Student: The target is a DUF3168 domain-containing protein from Cohnella sp. AR92, and the binder is an antibody Fv made of VH and VL.
Target sequence: MNFEEALTYELETIPGLSGKVYPISTPGKGAPYAQYQSSFGRQDKALAGHLVSKSIEGEINLFAKSYGELKDLENVAIALIVGFEQRTIGDDGPFVYEITYEQPVEMFESAPKLHRCVISFNVHI
Starting binder sequence: VH: QVHLVQSGAEVKEPGSSVTVSCKASGGNFKILAISWVRQAPGQGLEWMGGIFILFGATTSAQRFQGRVTFTADESTTTVYMDLSSLRSDDTAVYYCARSDGLYGLFKDSDSSIRFDSWGQGTLVTVSS VL: EIVMTQSPATLSLSSGERATLSCRASRSVDTDLAWYQQKPGQAPRLLIYDASNRATGFSARFAGSGSGTEFTLTISSLQSEDSAIYYCQQGDSKQPPTFGQGTKVEIK

Modelled complex:
Amino acid sequence: MNFEEALTYELETIPGLSGKVYPISTPGKGAPYAQYQSSFGRQDKALAGHLVSKSIEGEINLFAKSYGELKDLENVAIALIVGFEQRTIGDDGPFVYEITYEQPVEMFESAPKLHRCVISFNVHI
Amino acid sequence: QVHLVQSGAEVKEPGSSVTVSCKASGGNFKILAISWVRQAPGQGLEWMGGIFILFGATTSAQRFQGRVTFTADESTTTVYMDLSSLRSDDTAVYYCARSDGLYGLFKDSDSSIRFDSWGQGTLVTVSS
Amino acid sequence: EIVMTQSPATLSLSSGERATLSCRASRSVDTDLAWYQQKPGQAPRLLIYDASNRATGFSARFAGSGSGTEFTLTISSLQSEDSAIYYCQQGDSKQPPTFGQGTKVEIK
Repeated sequence: MNFEEALTYELETIPGLSGKVYPISTPGKGAPYAQYQSSFGRQDKALAGHLVSKSIEGEINLFAKSYGELKDLENVAIALIVGFEQRTIGDDGPFVYEITYEQPVEMFESAPKLHRCVISFNVHI
Repeated sequence: QVHLVQSGAEVKEPGSSVTVSCKASGGNFKILAISWVRQAPGQGLEWMGGIFILFGATTSAQRFQGRVTFTADESTTTVYMDLSSLRSDDTAVYYCARSDGLYGLFKDSDSSIRFDSWGQGTLVTVSS
Repeated sequence: EIVMTQSPATLSLSSGERATLSCRASRSVDTDLAWYQQKPGQAPRLLIYDASNRATGFSARFAGSGSGTEFTLTISSLQSEDSAIYYCQQGDSKQPPTFGQGTKVEIK
């Protein structure tokens, strides 16, 4: 499976998010839920000129009705993606060499009346 | 797919304690929510409580408060249920199950609770 | 706590017949309802979740329906391997989960 499919597979293992992980272009339904977006990836070289990884940028958006639930999901999602390092993710998905993430950004979406968290990441596969 | 394998049958005296283990494989142990459900002989199912491993958060059904403890060991990917002050009416098969949904384990959870993977069960017999 | 009441207690039918199992909640649980199948000597197995979604590995012969306080499990063409006890369970996130007392399905 590709990186996006593997990410969906992994995020859906979070309690409360089974069947509730959507691509960013798809409106989410029935909070809590998650949305994701990722790049096509870039080929990277090590200092010795050897090809070592492909770099993918992306984000995970978490939505919840309460701030407390959002914080809990945020902490679980961070623990999950940190746990990607040095393993194959998903069901026969890519091997992850390294993942880094930016400090999560939290906000409130007034139209759906949901708390939202954005976790931006960079992964080397 | 999470797979749950439980410890073997126990025979206990009234007033003693029992520990039932539940070893998990497949999936990410740290983010599992594990519930315990028991079934007395010829009876239905009764939820006892559970643990969300990442937070170390536990909850128990009111009738077991003060008698049941849930713990986890990340190094062995094993969850434990300890039930104390055993009585003859504690005779049952005890199941561990993976919870989807988190009653009492997340602060304002809105998720529906269901049990999508079950251990094989552990018979605990308390002599009368 | 929310009391779950199942009927009938036992359902004896011939192979190929349609089985209808009922579950009633003492107050509304919206669609937060699951069904489990339990065969003798085995653990329960999740069959239906969110009232109507079939779990992986179960035939389309199994269908769940209902909302609020009244729920139904239907087995459209009963097979010998469907002989089991079926439990409903409410999963309202603000209440402790509770189970019905079970309906035993037998093949004549």

Tutor: Read every statement about binding here as a prediction drawn from modelled structures, not as a measurement. Residues are numbered sequentially along each chain.

Student: The first design makes two substitutions in VH, Asn28→Leu in CDR-H1 and Arg114→Tyr in CDR-H3. Would the pair be worth keeping for binding?

Tutor: No, predicted binding declines sharply with it. In the parent sequence, VH Asn28 only grazes target Leu80, and VH Arg114 only grazes target Ser18. The model cannot place either new side chain reliably, so the contacts don't explain the drop or say which substitution matters more. The parent sequence stays as it was.

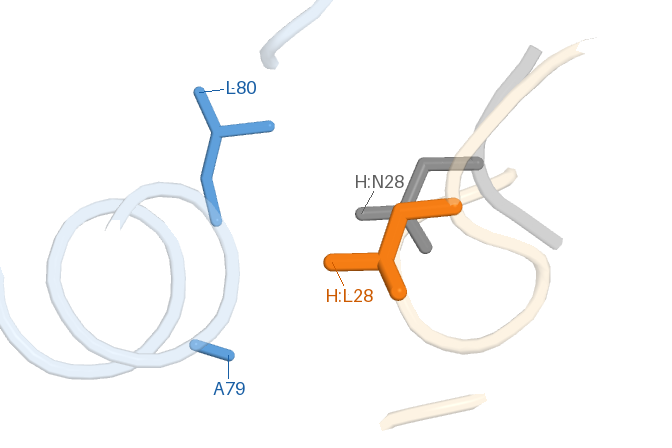
Close-up of VH Asn28→Leu, with the old side chain gray, the new one orange, and target residues Ala79 and Leu80 blue. Here and below, any dashes link polar atoms that lie close in one sampled model; the text counts only contacts that most of the models share.

Student: The next design joins VH Phe55→Tyr, in CDR-H2, to the same Arg114→Tyr. What is that likely to do to binding?

Tutor: Likely diminish it, and by a large margin. VH Phe55 starts out lying against Asp72, Asn75 and Val76 on a target helix. Neither tyrosine has a dependable modelled position, so there are no new contacts to reason from, and the blame can't be divided. Neither substitution is kept.

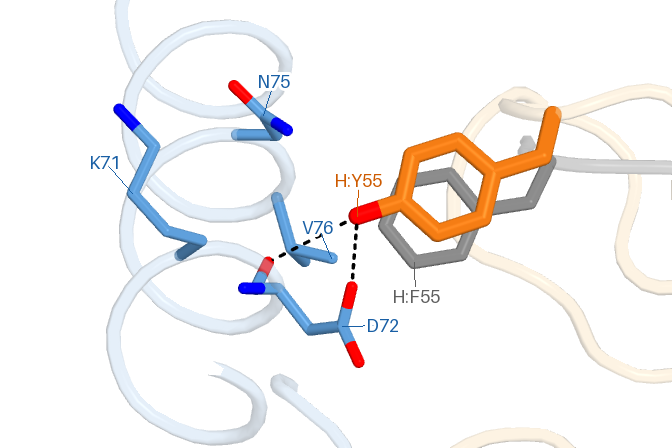
Close-up of VH Phe55→Tyr, with target residues Lys71, Asp72, Asn75 and Val76.

Student: Now VH Asp110→Pro, in CDR-H3, again with Arg114→Tyr. Could this boost the binder's hold on the target?

Tutor: No, it likely reduces binding a great deal. VH Asp110 sits near target Glu69, and both are negative, so removing that charge might have looked helpful. Again, though, the model gives no trustworthy placement for either new residue. Arg114→Tyr is common to these three designs, which makes it a suspect, but none of them isolates it. The parent sequence is unchanged.

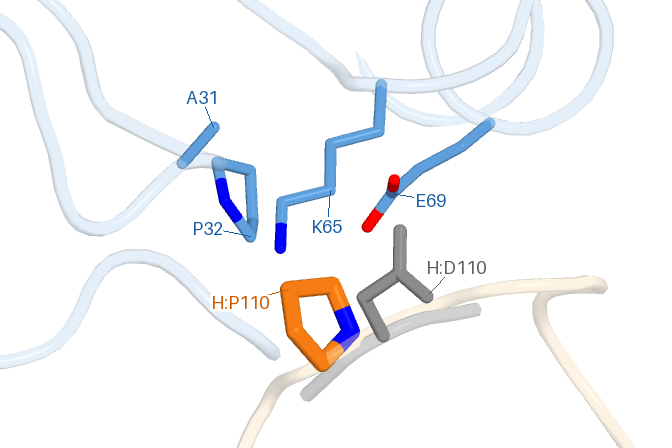
Close-up of VH Asp110→Pro, with target residues Ala31, Pro32, Lys65 and Glu69.

Student: Take VH Phe55→Tyr together with Leu105→Ile, in CDR-H3. Is predicted binding going down?

Tutor: No, it goes up instead. Tyr55 keeps its contact with target Asp72 and adds hydrogen bonds to Asp72 and Asn75, while giving up Phe55's packing on Val76. VH Phe106 also loses Leu73. Tyrosine's hydroxyl probably suits this polar stretch of helix. Residue 105 has no steady target contact before or after, but the two changes came together, so the credit is shared. Both enter the parent sequence.

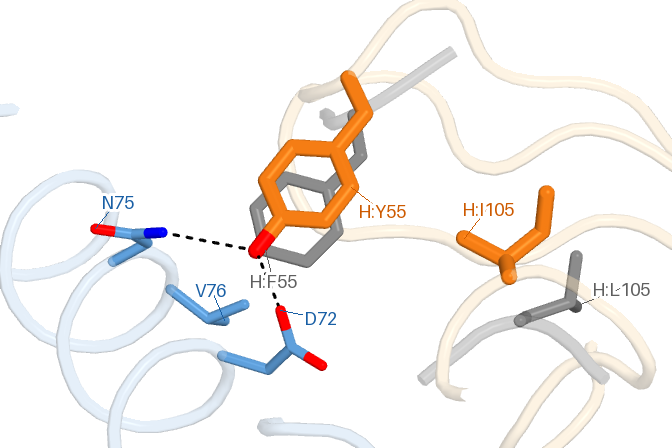
Close-up of VH Phe55→Tyr, from the design that also carries Leu105→Ile, with target residues Asp72, Asn75 and Val76.

Student: Suppose VH Arg114→Tyr is made by itself in this new parent sequence. Is it worth keeping?

Tutor: Not especially; predicted binding barely changes. Arg114 has only a slight touch on target Ser18, and Tyr114 has no lasting contact at all. Presumably little is lost because little was there. This weakens the case against Arg114→Tyr in the earlier designs without closing it, since the parent sequence has changed since then. Arg114 stays.

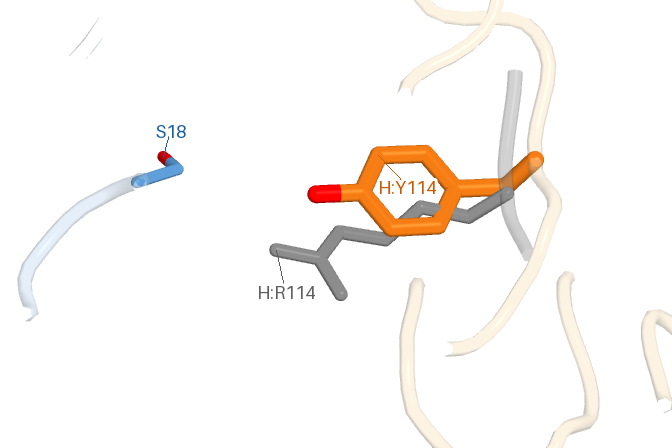
Close-up of VH Arg114→Tyr, with target residue Ser18.

Student: And VH Asn28→Leu, this time alone? What is it likely to do to binding?

Tutor: Likely enhance it. Asn28 already rests on target Leu80; Leu28 covers Leu80 and reaches Gly83 as well. Nearby, VH Ile31 and Arg98 gain contact with Thr13, and Phe106 gains Pro15. A greasy side chain probably suits Leu80 better than a polar amide does. As the only change, it earns the credit, and Leu28 joins the parent sequence.

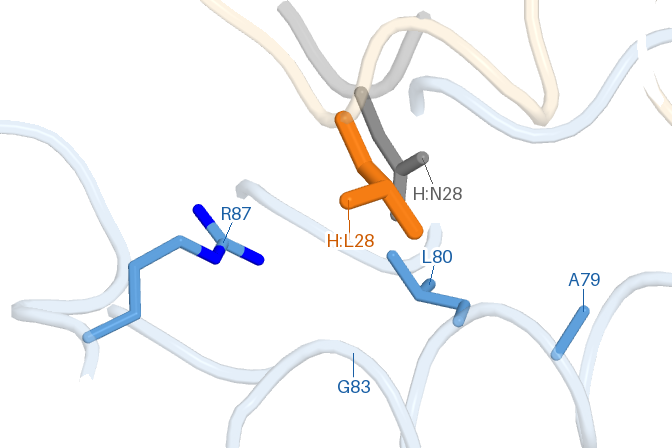
Close-up of VH Asn28→Leu, with target residues Ala79, Leu80, Gly83 and Arg87.

Student: Could VH Ser99→Asp, in CDR-H3, boost binding?

Tutor: Yes, it likely does, though not through its own contacts: Asp99 merely brushes target Pro15, just as Ser99 did. The gains appear next door. VH Asp100 picks up a backbone-to-backbone hydrogen bond with Gly16, plus packing on Ser18 and a side-chain hydrogen bond to that residue's backbone. The substitution may help the loop settle, but that is a guess. Asp99 is carried forward.

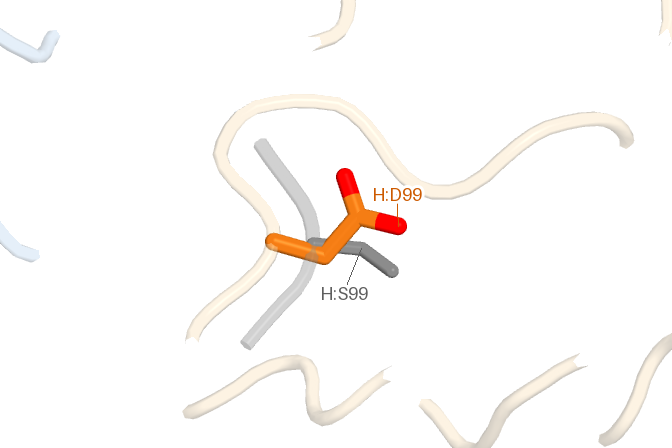
Close-up of VH Ser99→Asp, with no target residue close enough to be drawn.

Student: The next design pairs VH Tyr55→Trp with Ser109→His, in CDR-H3. After that, is predicted binding going down?

Tutor: No, it rises again. Trp55 still packs on target Asp72 but gives up the tyrosine's hydrogen bond. Ser109 had a hydrogen bond to Glu69; His109 instead packs on Glu69 and Asp72 and hydrogen-bonds to Asp72. Histidine can carry positive charge, which would suit two acidic neighbors. Elsewhere, VH Val2 gains Thr13 and Asp100 gains Pro15, while Leu54 loses Val76 and Ala79, and Phe106 loses Asp72. The two substitutions can't be credited separately. Both are kept.

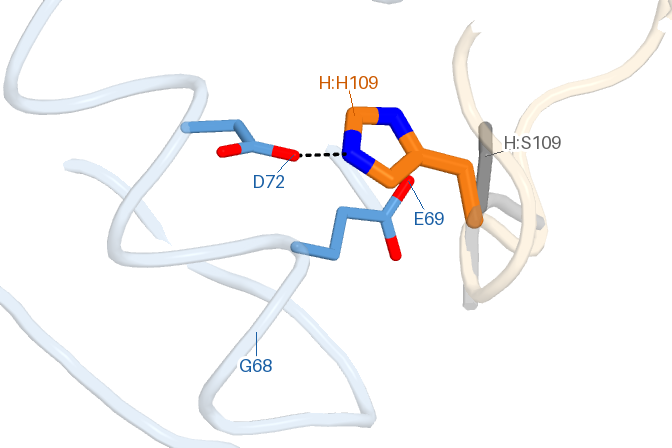
Close-up of VH Ser109→His, from the design that also carries Tyr55→Trp, with target residues Gly68, Glu69 and Asp72.

Student: If VH Leu32→Trp, in CDR-H1, were adopted, would it be worth keeping?

Tutor: No, predicted binding falls steeply. That is instructive, because Trp32 itself makes more contacts than Leu32, which only skims Thr13: it hydrogen-bonds to Thr13's backbone and packs on Pro15. But the whole binder shifts on the target. VH Val2 and Ile31 lose Thr13, and Leu28 loses Gly83. The likely reason is size, with the large ring displacing neighbors that were already well placed. Leu32 remains.

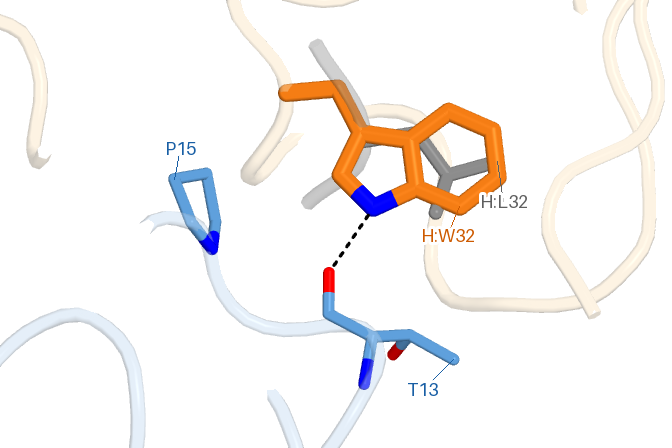
Close-up of VH Leu32→Trp, with target residues Thr13 and Pro15.

Student: What is VH Leu28→Trp likely to do to binding?

Tutor: Likely diminish it. Trp28 touches target Ala79, Leu80 and Arg87 but gives up Gly83. Further off, VH Val2 loses Thr13, the backbone of VH Asp108 loses its hydrogen bond to Ser66, and VL Tyr49 loses one to the backbone of Gly19. Tryptophan is probably too bulky for this spot, even though it is hydrophobic. Leu28 stays in the parent sequence.

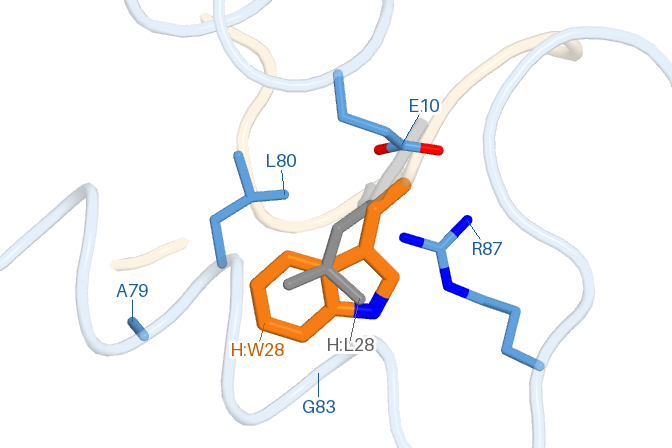
Close-up of VH Leu28→Trp, with target residues Glu10, Ala79, Leu80, Gly83 and Arg87.

Student: Could VH Asp110→Leu boost binding, since it takes a negative charge away from target Glu69?

Tutor: No, predicted binding likely stays level. Leu110 keeps the packing on Lys65, and the hydrogen bond to Glu69 survives because it comes from residue 110's backbone rather than its side chain. Val2 loses Thr13. Easing the charge clash seems to be worth little here, perhaps because the main contacts never depended on it. Asp110 is retained.

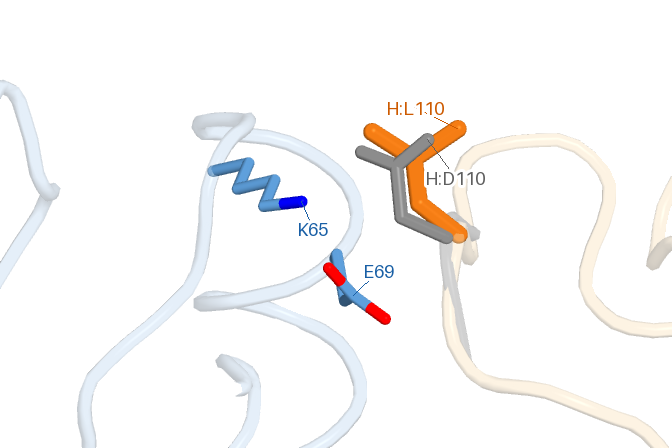
Close-up of VH Asp110→Leu, with target residues Lys65 and Glu69.

Student: Now VH Leu28→Asn comes with Ser111→Leu, in CDR-H3. Is predicted binding going down?

Tutor: Yes, a long way. Asn28 gains a hydrogen bond to the backbone of target Ala79 and still touches Leu80, but loses Gly83. At 111, serine's packing on Pro32 and its backbone hydrogen bond to Glu69 both vanish, leaving Leu111 just brushing Gly16. VH Asp100 also loses Pro15 and a hydrogen bond to Leu17's backbone. The larger leucine may not fit where serine did, but the two effects can't be separated. Neither is adopted.

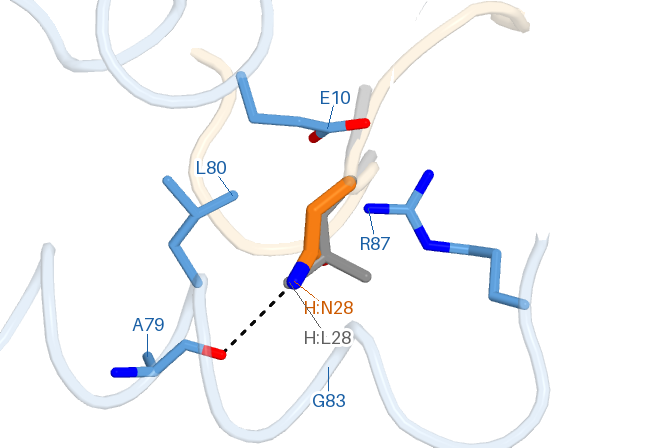
Close-up of VH Leu28→Asn, from the design that also carries Ser111→Leu, with target residues Glu10, Ala79, Leu80, Gly83 and Arg87.

Student: Would VH Ile31→Tyr, in CDR-H1, with His109→Tyr be worth keeping?

Tutor: No, predicted binding drops severely. Ile31 rests on target Thr13, Ile14 and Val76; Tyr31 leaves all three for Ala79 and Leu80, with a hydrogen bond to Ala79's backbone. Tyr109 keeps Glu69 and reaches Pro15 and Leu73, but abandons Asp72. One possible factor is that tyrosine lacks the positive charge histidine can offer Asp72. The shares of the two changes remain unknown, and the parent sequence stands.

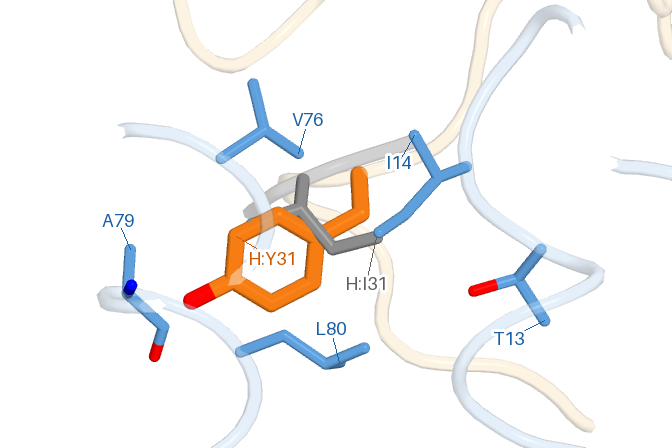
Close-up of VH Ile31→Tyr, from the design that also carries His109→Tyr, with target residues Thr13, Ile14, Val76, Ala79 and Leu80.

Student: What is VH Asp110→Pro likely to do when joined to VL Asp50→Asn, in CDR-L2?

Tutor: Likely diminish binding. Pro110 packs on target Glu69 but loses Lys65 and the backbone hydrogen bond to Glu69. In VL, Asp50 forms a salt bridge with Lys20, whereas Asn50 hardly meets it; swapping a charged partner for a neutral one probably costs something. VH His109 also loses Asp72. Which change does more harm is unresolved, and both are dropped.

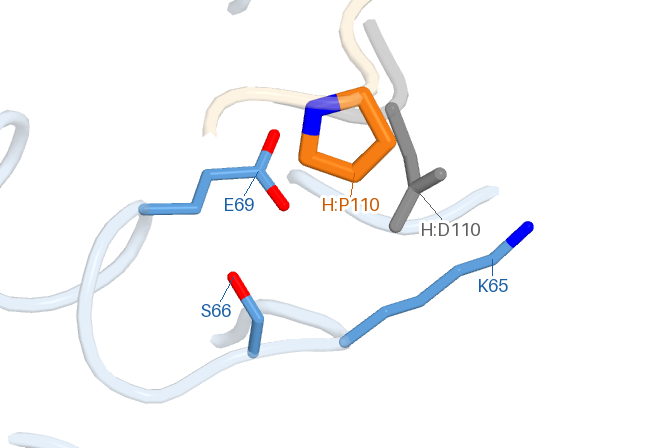
Close-up of VH Asp110→Pro, from the design that also carries VL Asp50→Asn, with target residues Lys65, Ser66 and Glu69.

Student: Could VH Gly26→Leu, in CDR-H1, boost binding?

Tutor: No, it is predicted to stay about level. Gly26 lightly touches target Tyr9, while Leu26 packs on Tyr9 and Asp91. VH Ser111 gains Gly16, but Val2 loses Thr13. The added packing may simply be offset by that loss. Gly26 stays.

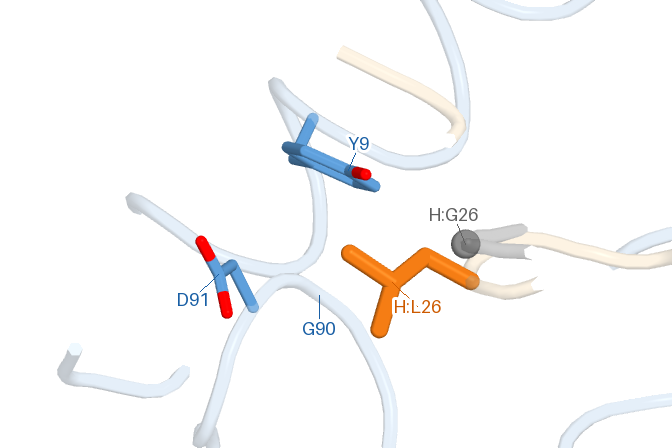
Close-up of VH Gly26→Leu, with target residues Tyr9, Gly90 and Asp91.

Student: And VH Phe52→Tyr, in CDR-H2, with Asp110→Pro: is predicted binding going down?

Tutor: Yes, heavily. Tyr52 still packs on target Pro15, as Phe52 does. Pro110 moves onto Pro32, losing Lys65 and the backbone hydrogen bond to Glu69. Hydrogen bonds from VH Asp108 to Ser66, His109 to Asp72 and Ser111 to Glu69 go too. Proline's rigidity may disturb the loop, though the pairing leaves that unproven. Neither change is kept.

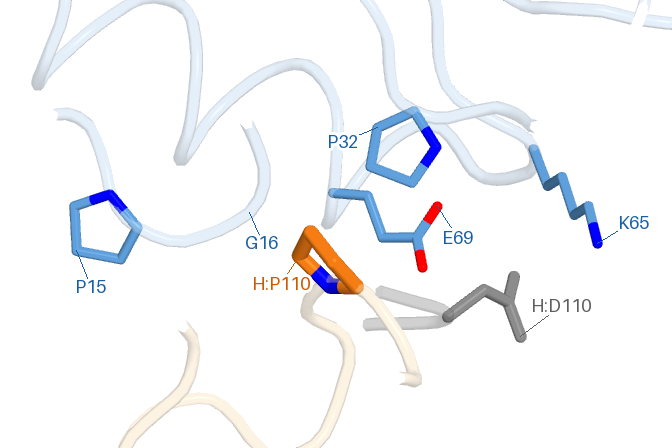
Close-up of VH Asp110→Pro, from the design that also carries Phe52→Tyr, with target residues Pro15, Gly16, Pro32, Lys65 and Glu69.

Student: So which sequence ends up best?

Tutor: The one carrying VH Asn28→Leu, Phe55→Trp, Ser99→Asp, Leu105→Ile and Ser109→His. It is predicted to bind far better than the start.
Final binder sequence: VH: QVHLVQSGAEVKEPGSSVTVSCKASGGLFKILAISWVRQAPGQGLEWMGGIFILWGATTSAQRFQGRVTFTADESTTTVYMDLSSLRSDDTAVYYCARDDGLYGIFKDHDSSIRFDSWGQGTLVTVSS VL: EIVMTQSPATLSLSSGERATLSCRASRSVDTDLAWYQQKPGQAPRLLIYDASNRATGFSARFAGSGSGTEFTLTISSLQSEDSAIYYCQQGDSKQPPTFGQGTKVEIK

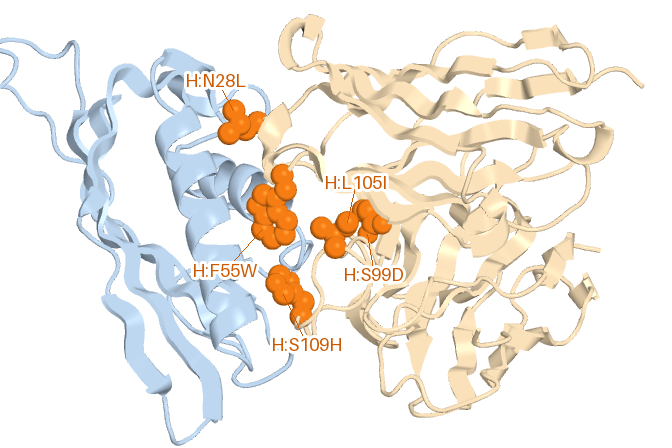
The whole final complex, with the target pale blue, the binder pale orange, and the side chains that differ from the start shown as orange spheres.

Student: What does this target want from a binder?

Tutor: The predictions favor a VH-led interface. Against the helix around Leu80 and Gly83, position 28 wants a mid-sized hydrophobic residue: leucine beats asparagine, and tryptophan is too much. Position 31 looks best aliphatic, near Thr13, Ile14 and Val76, though tyrosine was tried only in a pair. Position 32 should not become tryptophan.

Position 55 favors an aromatic residue beside Asp72, and position 109 favors histidine near Glu69 and Asp72, with the doubt that these gains came from paired changes. Asp100 suits the loop from Gly16 to Ser18, where its side chain hydrogen-bonds to exposed backbone, and Asp99 next to it helps. Phe52 covers Pro15.

At 110, the backbone contact seems to matter more than the side chain: leucine is tolerated, while proline appears only in losing pairs. Keeping serine at 111 and VL Asp50 opposite Lys20 looks prudent, though neither was tested alone. Positions 26 and 114 leave more freedom, at least for the single changes tried. Above all, avoid bulk that gains its own contacts by pushing good neighbors away.